# Mutating a minibinder against a bacterial PIN domain-containing protein

The target is a PIN domain-containing protein from bacteria.

Target sequence: MIKQRIVIDTNCFVSRLLTPKSITSQAVRYAFDHHHILVSSETLTELERVLSRKKFDNYVSLENRQKLILYLKSIAEMVDVLNPVQVCRDAKDDKFISLAIDGSANLIITGDEDLLVLNSYQNIHIVSPNNFLAQIKLEQ

Starting binder sequence: MSYEEELKKFLEELTPEERERVLKVLAEIVSPSQSEPEKKLLLMFAAMMAGVGEKFDEFMERNQ

Backbone model:
Amino acid sequence: MIKQRIVIDTNCFVSRLLTPKSITSQAVRYAFDHHHILVSSETLTELERVLSRKKFDNYVSLENRQKLILYLKSIAEMVDVLNPVQVCRDAKDDKFISLAIDGSANLIITGDEDLLVLNSYQNIHIVSPNNFLAQIKLEQ
Amino acid sequence: MSYEEELKKFLEELTPEERERVLKVLAEIVSPSQSEPEKKLLLMFAAMMAGVGEKFDEFMERNQ
């Protein structure tokens, strides 16, 4: 299996915390085990903001959520996005496309219909967590 | 199973290199003051970040 360069949507990432047995969580776990994960300052800022919400207090303390983000920064490849694009129906989603382009990603894993409707962009495939795992099962 | 039992048994299934990676992550994110459920959840993250998330999920299936 060729190691791919993958962007993970913020909501997919937090599923490891909120729903650890879900299909989305399994997809994220597989991506971390087998592939190269990309992040940008923009996607990390969104993750920090989402993880600062009070609803996560029931799962992991704020201090430890911050430690998880710091460790993610240490193992993922930080991409400096120099050429942001405007392609999504919801402009807040453009950060994932911009990261994928400048980071030379193969794949974006997302449950967001505004991203999924693109299907692909400049040879970057945009897939749901379920379709990501289904493709892996076919290759095994 | 307690966090300490779960961790000990899980580490026995890993190579020395994998074990070192998991322990490095745990040293950064787990502390004695955390609750047992929080430590167990952080162990799952540590396994994923160390690249052995699949081994951890299989371990949990066998020990549930």

However plausible they seem, the structures and binding effects described here are computed predictions, not measurements.

## F45L

Q: After F45L, how well is the binder predicted to bind?

A: Probably better than the starting design. Leucine lies against the target's R16, L17 and L68, just as phenylalanine does, while binder L42 loses touch with target L68. The position stays hydrophobic, but the contacts do not explain the gain. This candidate becomes the parent, the design on which the next mutation is made.

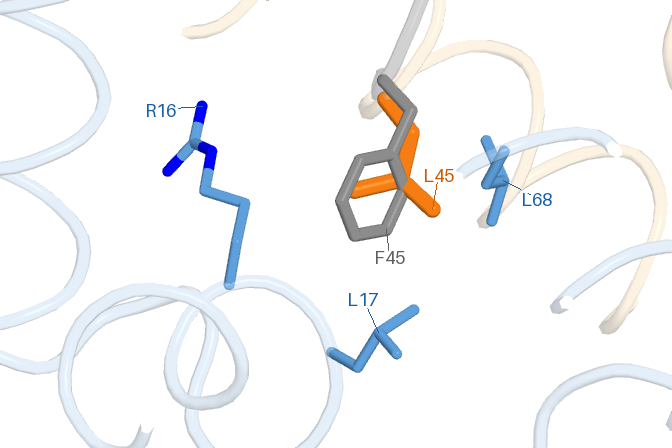
F45L beside target R16, L17 and L68, with the old side chain in gray, the new one in orange and target residues in blue. Only one of the repeated predictions is pictured each time, with dashes for its possible hydrogen bonds; the text goes by what most predictions agree on, which may be fewer bonds.

## V52N

Q: Will the target be bound less tightly after V52N?

A: Yes, far less tightly, by prediction. In the parent, V52 hydrogen-bonds to target D33 through its backbone, whereas the candidate cannot be placed reliably on the target. Asparagine has the same backbone atoms, so its polar side chain may instead unsettle this part of the binder's helix 4. V52 stays.

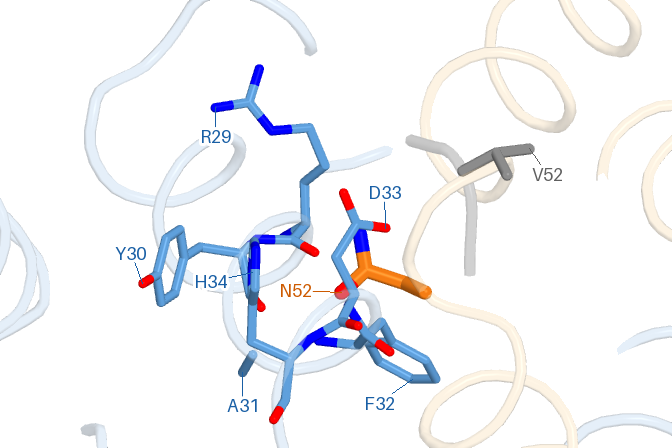
V52N laid onto the parent's pose, near target residues R29 through H34.

## M49F

Q: Can you tell me how binding shifts, if at all, with M49F?

A: Predicted binding shifts upward. Methionine, on the binder's helix 3, touches target L68, Y71 and I75. Phenylalanine keeps these and also reaches target F13 and F32, while binder L42 regains target L68. The ring probably fills this aromatic, hydrophobic pocket more fully. M49F joins F45L in the parent.

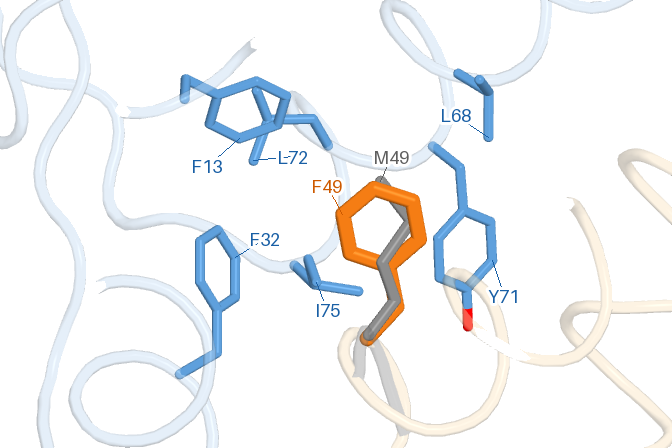
M49F among target F13, F32, L68, Y71, L72 and I75.

## E28F

Q: True or false: the E28F candidate binds less tightly than the parent.

A: False; modelled binding is roughly equal. Glutamate on helix 2 rests against target Y71, and phenylalanine extends the contact to target K67 and L70. Touching more of the target brings no clear benefit here, so the parent keeps E28.

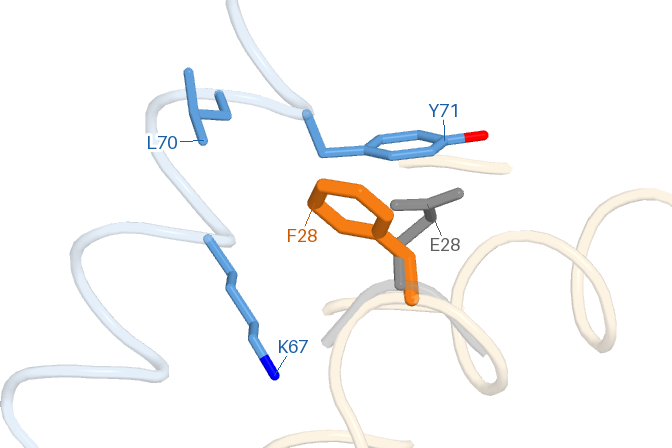
E28F beside target K67, L70 and Y71.

## F49D

Q: Weaker or stronger: the binder with F49D?

A: Much weaker, in the prediction. The parent's ring nestles among target F13, F32, L68, Y71 and I75, but with aspartate no trustworthy complex emerges. A short, charged side chain would likely leave the pocket unfilled and shed its water without finding a polar partner. F49 is retained.

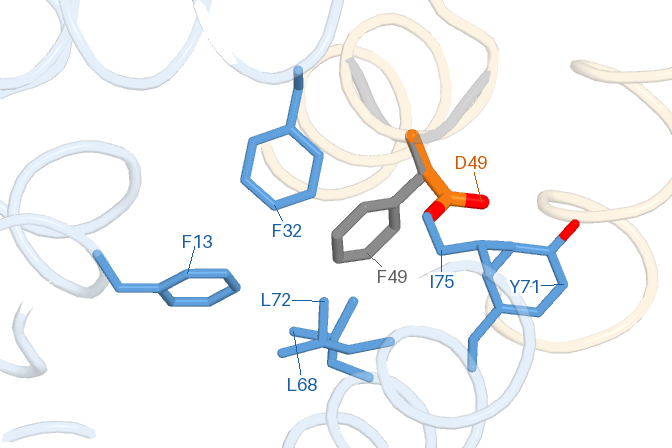
F49D laid onto the parent's pose, among target F13, F32, L68, Y71, L72 and I75.

## L42V

Q: After L42V, how well does the binder bind?

A: It is expected to bind about as well as before. Leucine on helix 3 touches target V60 and L68, while the shorter valine makes no consistent contact with the target. This suggests that leucine's packing here contributes little. The parent is unchanged.

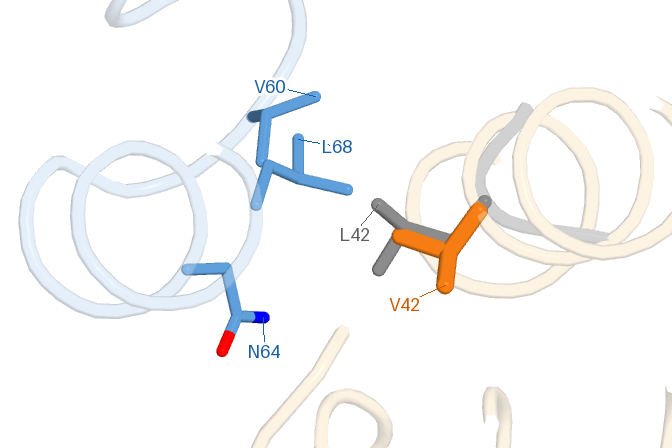
L42V near target V60, N64 and L68.

## M48Q

Q: Will the target be held less tightly after M48Q?

A: Yes, the computed hold is far looser. Methionine on helix 3 fits among target R16, V28, R29 and F32, and the glutamine candidate's placement is uncertain. The two side chains are similar in size, so the likely problem is a polar amide among hydrophobic groups and the carbon stems of the arginines. M48 stays.

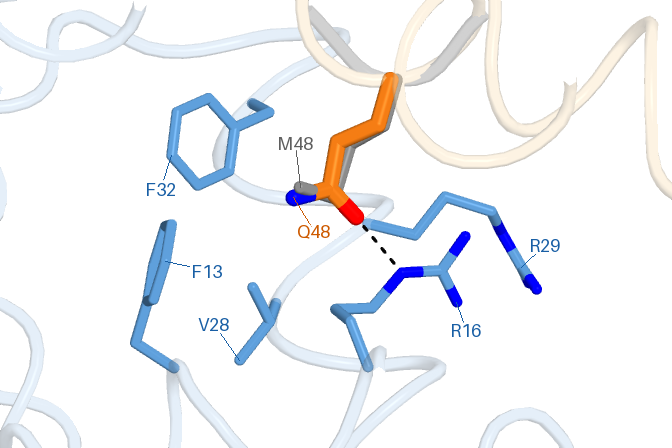
M48Q among target F13, R16, V28, R29 and F32.

## L45F

Q: How does binding shift, if at all, with L45F?

A: It is predicted to shift upward. The restored phenylalanine meets target R16, L17 and L68, as leucine does, and binder I29 loses contact with target L68. These contacts do not explain the gain.

Both F45L and its reversal thus improve on their own parents. The difference is that binder position 49 now holds phenylalanine, about one helical turn away, so the best side chain at 45 may depend on that neighbor. The new parent differs from the start only by M49F.

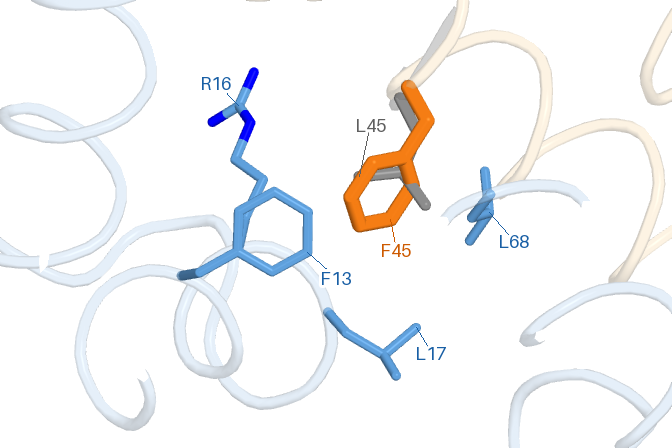
L45F beside target F13, R16, L17 and L68.

## F45E

Q: True or false: the F45E candidate binds less tightly than the parent.

A: True; it is predicted to bind far less tightly. Phenylalanine covers target R16, L17 and L68, while glutamate leaves the binder without a dependable bound position. Glutamate could in principle pair with the arginine, but burying its charge against the leucines probably costs more. F45 is kept.

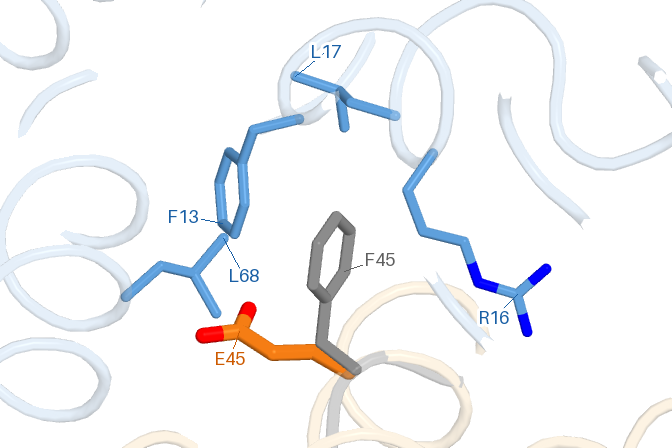
F45E laid onto the parent's pose, beside target F13, R16, L17 and L68.

## M48Y

Q: Weaker or stronger: the binder with M48Y?

A: Far weaker, as modelled. Methionine's fit against target R16, V28, R29 and F32 gives way to a complex too uncertain to interpret. Tyrosine's rigid, hydroxyl-tipped ring may not suit a space that a flexible, nonpolar chain can follow. The parent keeps M48.

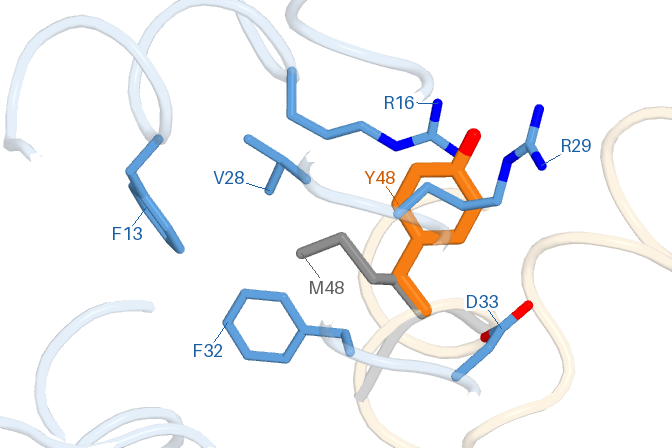
M48Y laid onto the parent's pose, among target F13, R16, V28, R29, F32 and D33.

## L42R

Q: After L42R, how well is the binder expected to bind?

A: Probably far less well than before. In this parent, leucine touches target N64 and L68. Arginine keeps only N64, while binder I29 picks up target L68. Since valine is tolerated without any consistent contact, lost packing alone is an unlikely cause. Arginine's length or charge beside a hydrophobic patch is more plausible. L42 remains.

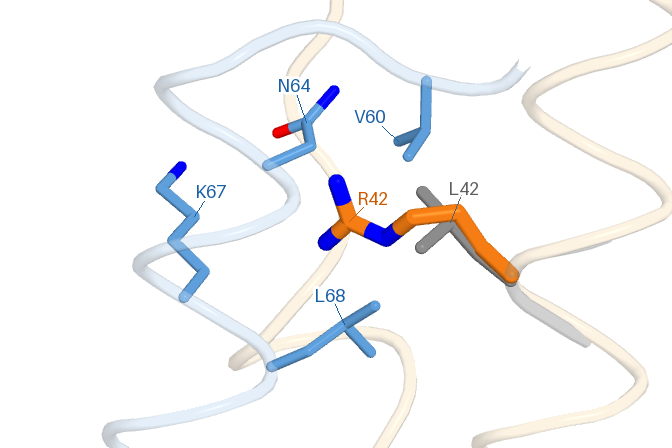
L42R near target V60, N64, K67 and L68.

## M44G

Q: Will the target be bound less tightly after M44G?

A: Yes, much less tightly, according to the prediction. Methionine on helix 3 lies across target R16 and P20, whereas glycine offers only a backbone hydrogen bond to R16. Elsewhere, binder D57 loses its salt bridge to target R16, and binder E54 stops leaning on target R29.

New packing of binder I29, L42 and D57 against target L68, V60 and R29, respectively, does not compensate. Glycine probably leaves a gap and may also loosen the helix. M44 stays.

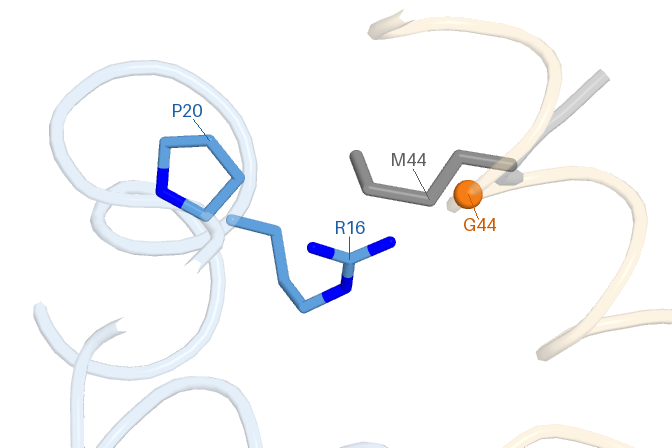
M44G beside target R16 and P20.

## L41I

Q: Could you say how binding shifts, if at all, with L41I?

A: Computed binding shifts upward. Leucine on helix 3 touches target L17, Y59 and V60, while isoleucine keeps only Y59 and V60. Branching closer to the backbone may suit that surface, though the contacts alone do not account for the gain. L41I is carried forward with M49F.

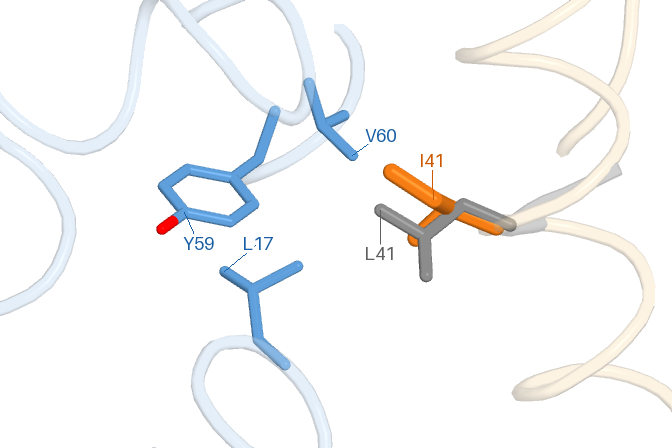
L41I beside target L17, Y59 and V60.

## M48R

Q: True or false: the M48R candidate binds less tightly than the parent.

A: True; predicted binding is far weaker. Methionine sits among target R16, V28, R29 and F32, but arginine yields no credible arrangement on the target. Its charge would likely repel the target's arginines. Together with glutamine and tyrosine, it points to a site that prefers a flexible, nonpolar side chain. M48 is retained.

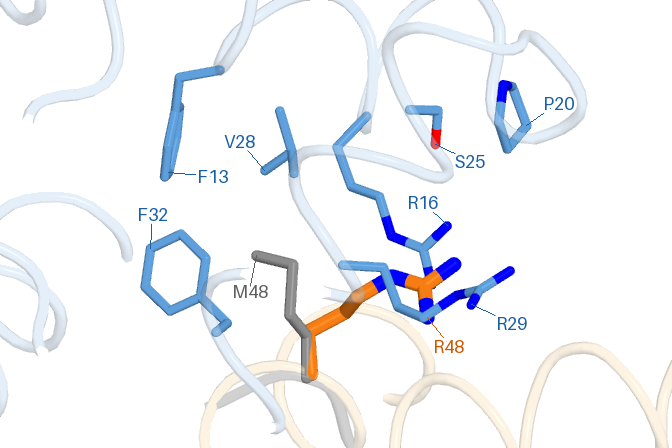
M48R laid onto the parent's pose, with target residues including R16, V28, R29 and F32.

## E28V

Q: Weaker or stronger: the binder with E28V?

A: Neither, by prediction. Valine rests against target Y71, as glutamate does. Acidic, aromatic and small branched side chains all fare similarly here, suggesting a permissive edge of the interface. The parent keeps E28.

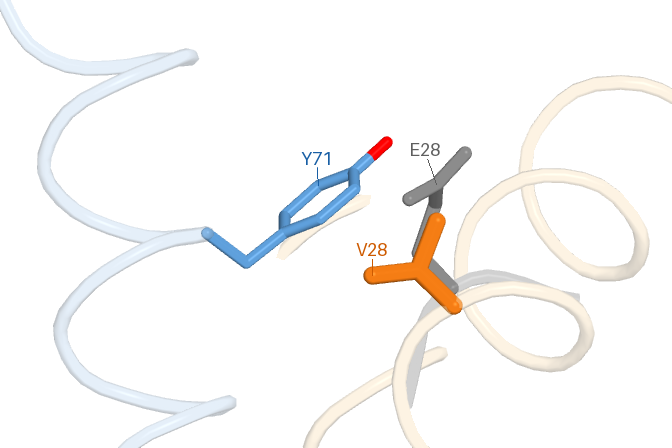
E28V beside target Y71.

## V52L

Q: After V52L, how well is the binder predicted to bind?

A: Probably about as well as before. Leucine preserves the backbone hydrogen bond to target D33, and binder D57 gains packing against target R29. With leucine tolerated and asparagine strongly disfavored, a hydrophobic side chain may help hold this backbone in place. The mutation is not carried forward.

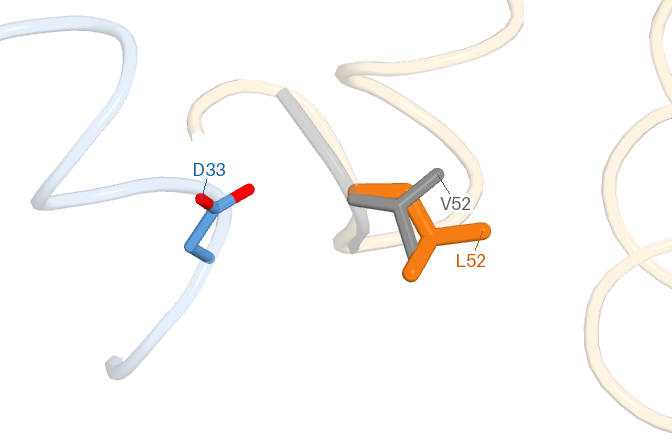
V52L beside target D33.

## The design with L41I and M49F

The best design overall carries L41I and M49F. It is predicted to bind far better than the starting design, and its interface is modelled with confidence.

Final binder sequence: MSYEEELKKFLEELTPEERERVLKVLAEIVSPSQSEPEKKILLMFAAMFAGVGEKFDEFMERNQ

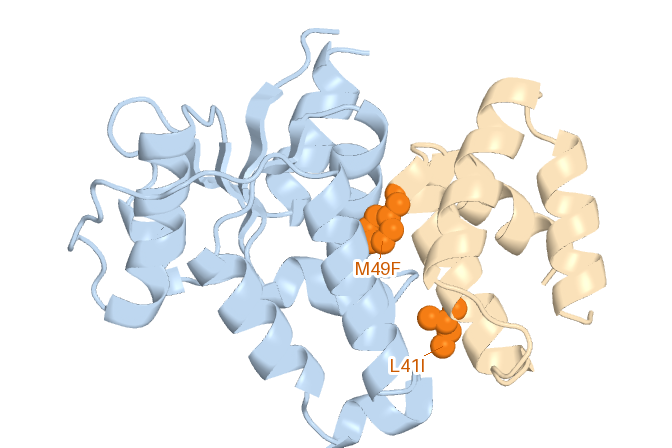
The whole final complex, with the target in pale blue, the binder in pale orange and the side chains changed by L41I and M49F as orange spheres.

## What this target wants from a binder

The predictions favor a hydrophobic face on the binder's helix 3. Phenylalanine at 49 fills the pocket formed by target F13, F32, L68, Y71, L72 and I75. Alongside it, phenylalanine is preferred at 45, against target F13, R16, L17 and L68, although leucine does better when 49 is methionine. Isoleucine at 41 suits target Y59 and V60. Methionine beats the alternatives tried at 44, over target R16 and P20, and at 48, among target R16, V28, R29 and F32.

Polar contacts flank this face in the model. Binder Q34 and E38 hydrogen-bond to target N64, and E38 also to target S61. The backbone of binder residues 52 to 54 engages target D33, and binder D57 forms salt bridges with target R16 and R29. Of these binder positions only 52 is varied, and it accepts valine or leucine. Binder position 28 tolerates quite different side chains, and 42 takes leucine or valine.

The predictions strongly disfavor acidic residues at binder positions 45 and 49, arginine at 42, glycine at 44, asparagine at 52, and glutamine, tyrosine or arginine at 48. They favor keeping the center of the interface nonpolar and closely fitted, with the binder's charges at the rim.